The starting design is a nanobody that sets its CDR2 and CDR3 loops against the strands of CutA, a divalent-cation tolerance protein from Gimesia. All structures and binding outcomes here come from computation, not measurement.

Target: MSIITTGHIFLKRPYEVANATALKQVLQEQGGELHGSSDERYWELIKHQLIITIKVQPITELLDQCQTELSLLGLAPDDVPEVITVEGLMESIDLCQSITDQLASSLAGVTGGAEHCH

Starting nanobody: QVQLVETGGGLVQPGGSLRLSCTASGFTFSDYDMNWVRQAPGKGLEWLSGIYPLSGAAYYVDSVKGRFTISRDNAKNTLYLQMNSLQPDDTAVYFCARPKKPGLNRDPDDTYWGQGTQVTVSS

Numbering runs sequentially along each chain, without an antibody scheme. In CDR2, Y52 lies on target E44, I51 and T53, while L54 and S55 touch target H35 and hydrogen-bond to E44. In CDR3, L104 rests on target I4, G88 and L89. Each step modifies the best design so far, called the reference, and is compared with it.

What happens if S55D puts an acid in CDR2?

Prediction: Binding is expected to diminish sharply. Serine hydrogen-bonds to target E44, which aspartate would probably repel, though the variant cannot be placed reliably.

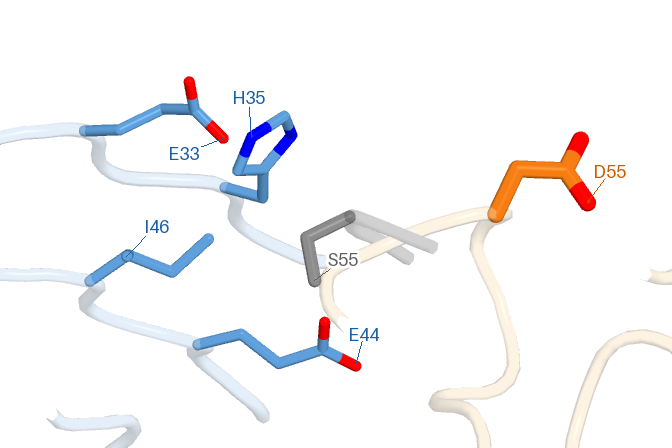
S55D is overlaid on the earlier pose near target H35 and E44, with the old side chain gray, the new orange and target residues blue. Dashes in these pictures mark polar contacts in a single prediction; some don't hold up in repeat predictions, and the text doesn't count them.

How does the nanobody fare with Y52N and R106W?

Prediction: The pair gives a predicted loss. Asparagine keeps target E44 but gives up I51 and T53, and tryptophan finds no steady replacement for arginine's contact with target I3. New contacts elsewhere apparently fail to compensate.

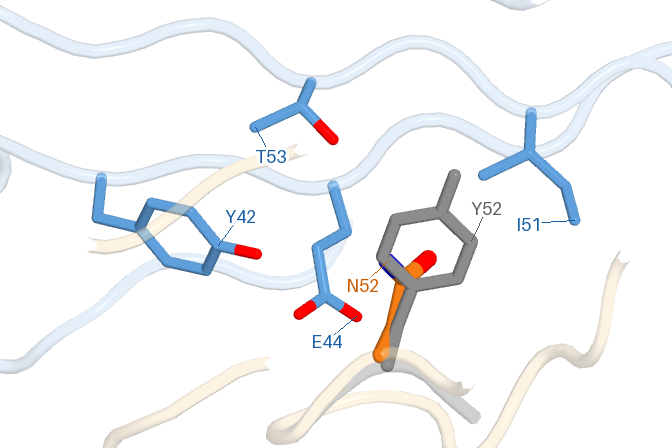
Y52N is shown with target E44, I51 and T53.

What about S55R with P102A?

Prediction: The predicted loss is large. Arginine could complement target E44, yet serine's hydrogen bonds to it vanish. Alanine touches target K55 without proline's backbone hydrogen bond, so either substitution may be responsible.

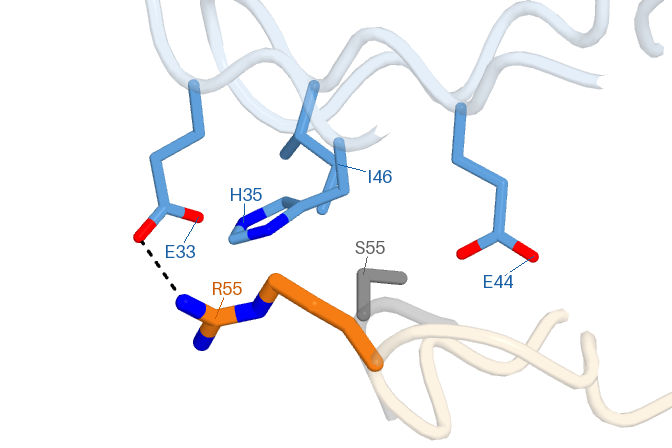
S55R appears beside target H35 and E44.

What does the hydrophobic substitution S55L do alone?

Prediction: It is predicted to diminish binding greatly. Leucine keeps the backbone hydrogen bond to target E44 and reaches E33 and I46, but cannot make serine's side-chain bond. That bond seems worth more than the added packing.

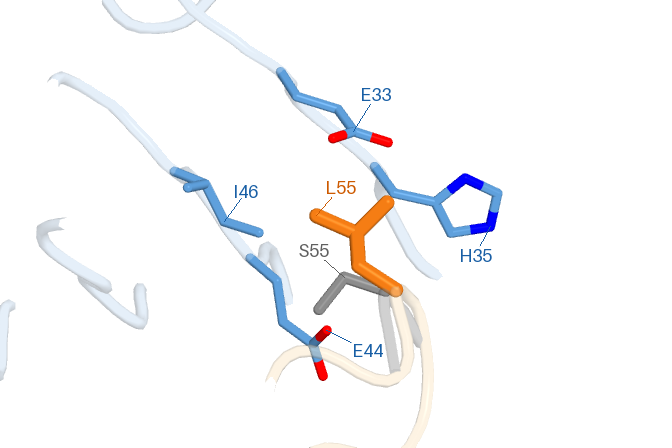
S55L is drawn with target E33, H35, E44 and I46.

What comes of combining Y32F, P102R and R106I?

Prediction: A predicted gain makes this the reference. R102 retains the backbone bond to target K55, adding a salt bridge to D39 and packing against Y42. Position 106 trades target I3 for M1 and I4, and binder K101 now bonds to the backbone of target E61. Position 32, in CDR1, has no steady contact either way. No single substitution can be credited.

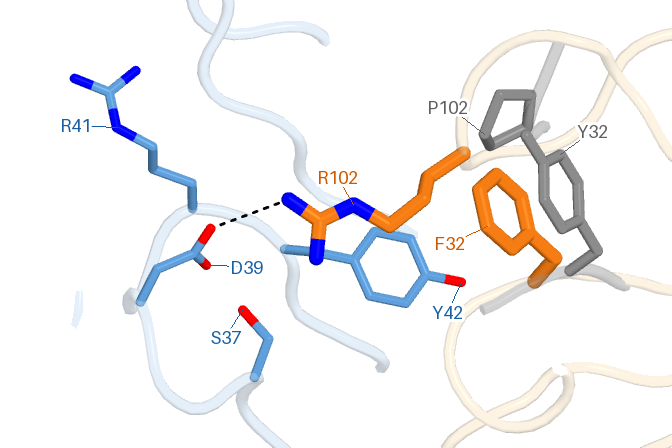
P102R and Y32F are shown with target D39 and Y42.

Where do L54E, S55F and I106L lead?

Prediction: They bring a steep predicted loss, and no trustworthy pose emerges. Plausibly, glutamate is unwelcome where leucine lay against target Y42 and E44, and phenylalanine lacks serine's hydroxyl.

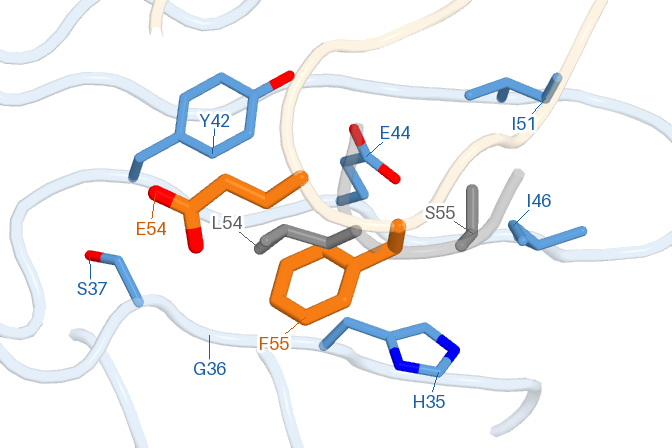
S55F and L54E appear among target H35, Y42 and E44.

How do S55K and R102F compare with the reference?

Prediction: Modelled binding diminishes markedly. Lysine loses the side-chain bond to target E44. Phenylalanine spreads over target Y42, T53, K55, T85 and E87, but forfeits the D39 salt bridge and the K55 backbone bond.

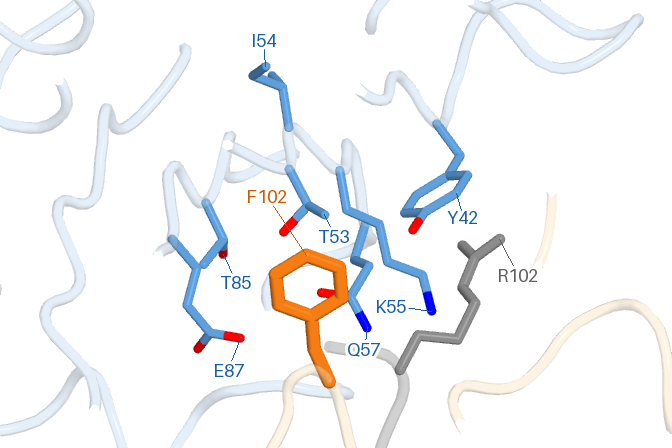
R102F is shown near target Y42, K55 and E87, with the old binder overlaid on the new pose.

What if Y52L exchanges a ring for a branched chain?

Prediction: This is predicted to boost binding and is carried forward. Leucine keeps target E44 and T53 while releasing I51. Binder A57 gains target I46 and binder L104 gains T53, although R102 loses its salt bridge. The smaller side chain may let its neighbours settle closer.

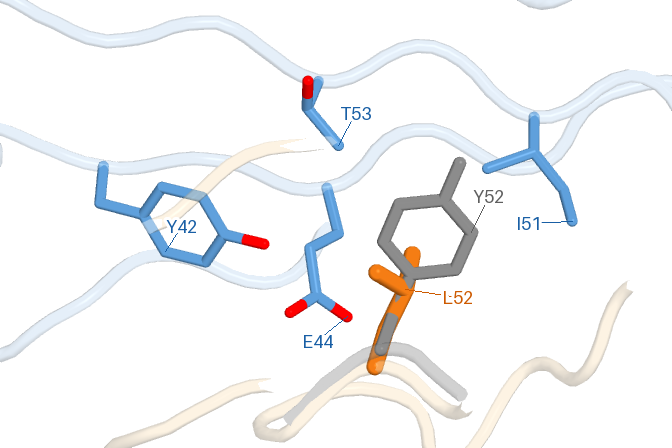
Y52L is drawn beside target E44, I51 and T53.

What follows from L52F plus G103D?

Prediction: A large loss is predicted. Phenylalanine reaches target I51, while binder L104 leaves target T53. Aspartate replaces a glycine that only grazed the surface and puts negative charge near target E87, suggesting repulsion.

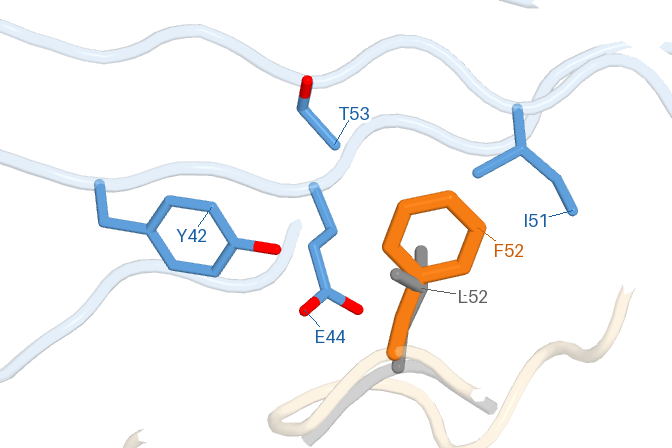
L52F appears with target E44, I51 and T53.

How do L104V and N105L affect CDR3?

Prediction: Together they are predicted to diminish binding. In the reference, L104 covers target T53, E87 and G88 and makes a backbone bond to E87, whereas the shorter valine hardly reaches the target. L105 takes over the E87 and G88 contacts, apparently without making up the difference.

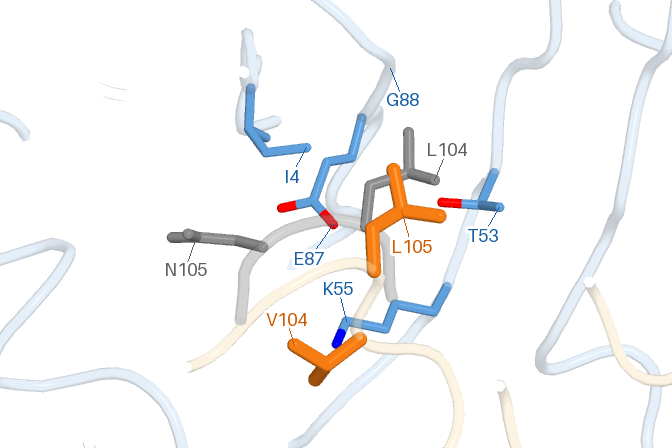
L104V and N105L are shown near target T53, E87 and G88, with the old binder overlaid on the new pose.

And L54V with L104W?

Prediction: Computed binding falls a long way. Valine loses leucine's contacts with target G36 and S37. Tryptophan adds target I4 and L89 and a hydrogen bond to T53, so the cost could lie in its bulk or in the thinner packing at position 54.

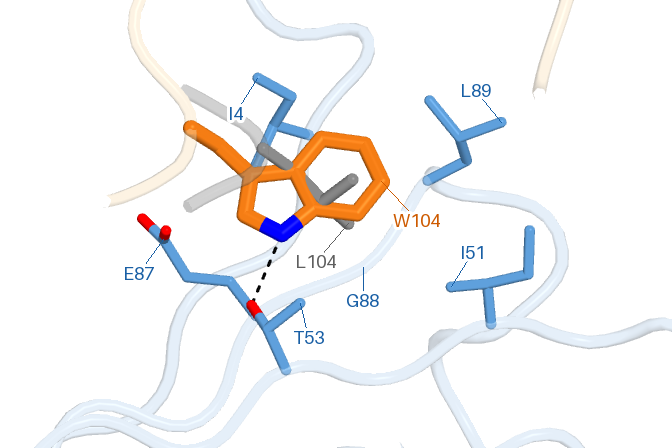
L104W is drawn among target I4, T53, E87 and L89.

What do K101Q and I106F bring?

Prediction: They yield a predicted gain, and both enter the reference. Glutamine hydrogen-bonds to target Q57 in place of lysine's bond to the E61 backbone. Phenylalanine meets target M1, where isoleucine no longer had a steady partner. Framework W47 also gains target M1 and S2, so better packing at the target's N-terminus may contribute.

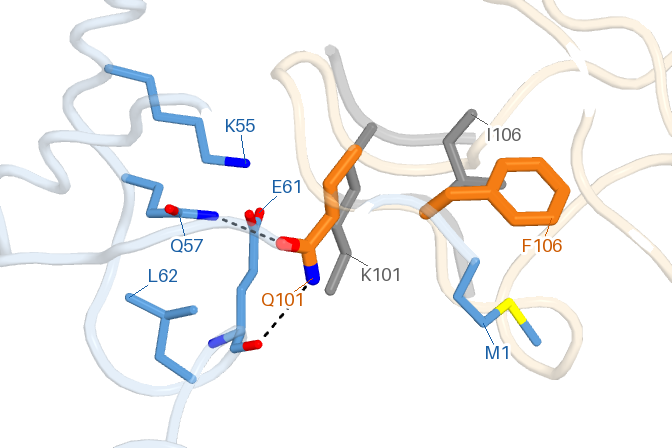
K101Q and I106F appear with target M1, Q57 and E61.

What happens when S55W and A57L enlarge two CDR2 side chains?

Prediction: The result is a heavy predicted loss. Tryptophan reaches target E33 but drops the side-chain bond to E44. Leucine touches target I51 as alanine did, while binder Y59 loses target I51 and L89.

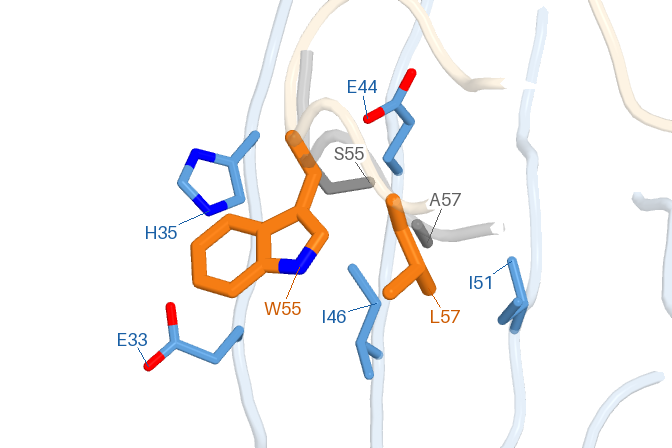
S55W and A57L are shown with target H35, E44 and I51.

How does L52F behave on its own?

Prediction: It is predicted to diminish binding strongly. The ring adds target I51 to leucine's contacts, but binder Y59 and L104 both lose that residue. An aromatic side chain here seems to crowd its neighbours.

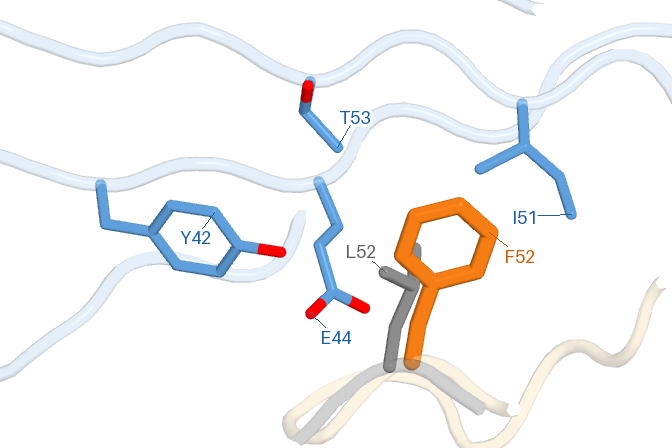
L52F is drawn near target Y42, E44, I51 and T53.

What if L104K introduces a positive charge near target E87?

Prediction: A major predicted loss follows. Leucine's packing across target I51, T53, E87, G88 and L89 disappears, along with its backbone bond, and lysine merely brushes K55. This patch appears to need hydrophobic coverage more than charge pairing.

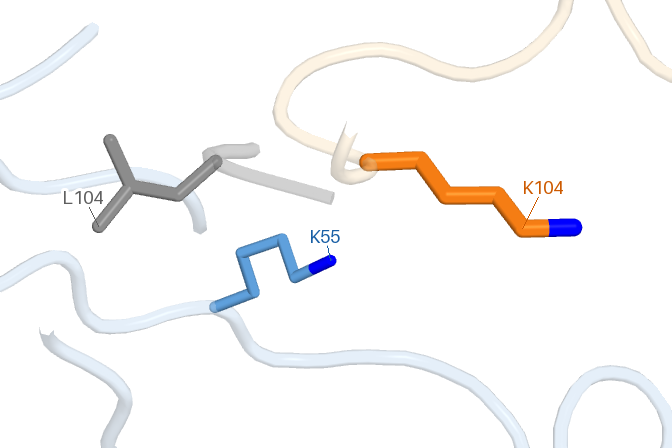
L104K is shown with target K55, with the old binder overlaid on the new pose.

What does Q101F do?

Prediction: Modelled binding is essentially unchanged, and the reference stays. Packing against target E61 replaces the hydrogen bond to Q57, perhaps an even trade.

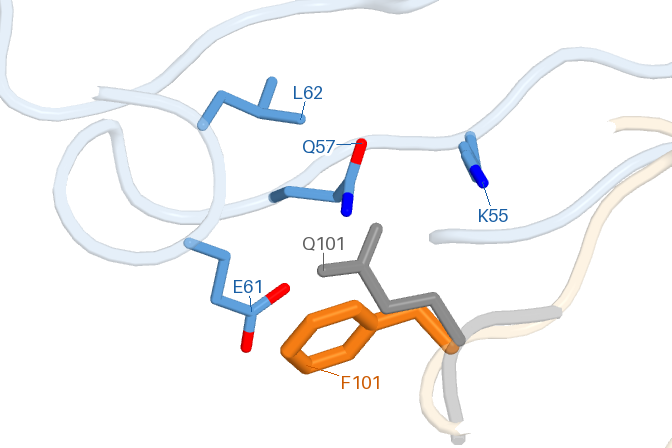
Q101F appears beside target Q57 and E61.

And P108Y, further along CDR3?

Prediction: Predicted binding holds about level, so proline remains. Tyrosine gives up proline's contact with target M1, which suggests that contact matters little.

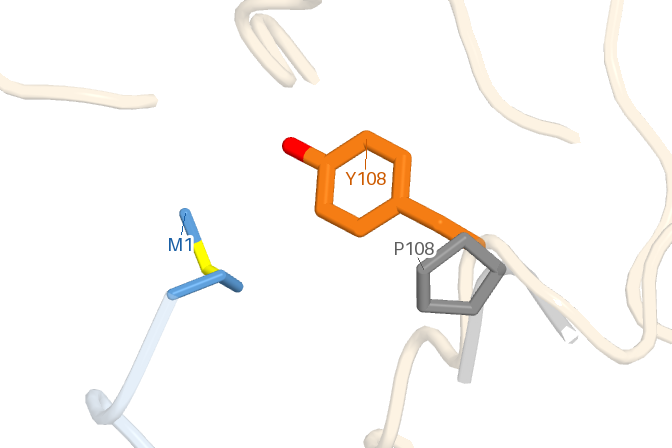
P108Y is drawn with target M1.

What if L52Y and Q101K restore two starting residues?

Prediction: Binding is predicted to diminish greatly. Tyrosine regains target I51 as binder A57 loses it, echoing the crowding suspected with phenylalanine. Lysine exchanges the bond to target Q57 for contact with E61, and its share of the loss is unresolved.

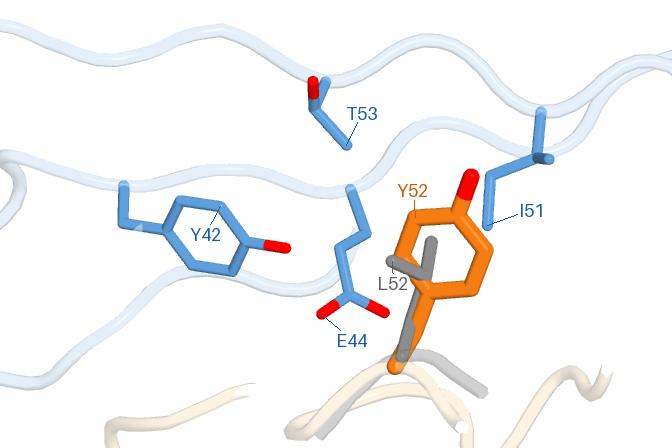
L52Y is shown among target E44, I51 and T53.

The best design overall carries Y32F, Y52L, K101Q, P102R and R106F, with a confidently modelled interface and a large predicted gain over the start.

Final nanobody: QVQLVETGGGLVQPGGSLRLSCTASGFTFSDFDMNWVRQAPGKGLEWLSGILPLSGAAYYVDSVKGRFTISRDNAKNTLYLQMNSLQPDDTAVYFCARPKQRGLNFDPDDTYWGQGTQVTVSS

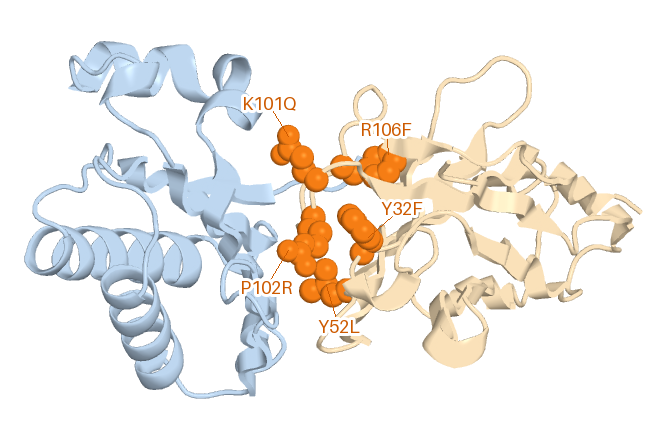
The final complex shows the target in pale blue and the binder in pale orange, with side chains that differ from the start as orange spheres.

Against this target, the predictions favor a compact CDR2: leucine at 52 on target E44 and T53, leucine at 54 against H35, G36 and Y42, and serine at 55 hydrogen-bonding to E44. In CDR3 they favor leucine at 104, covering the patch around target I51, T53 and L89. Arginine at 102 by target Y42 and phenylalanine at 106 by target M1 belong to favorable combinations, though neither is tested alone, while positions 101 and 108 show some tolerance. The predictions argue against replacing S55, placing an aromatic ring at 52 or putting lysine at 104. Less certainly, since these substitutions come with others, they also discourage shortening L54 or L104 and setting acids beside target E44 or E87.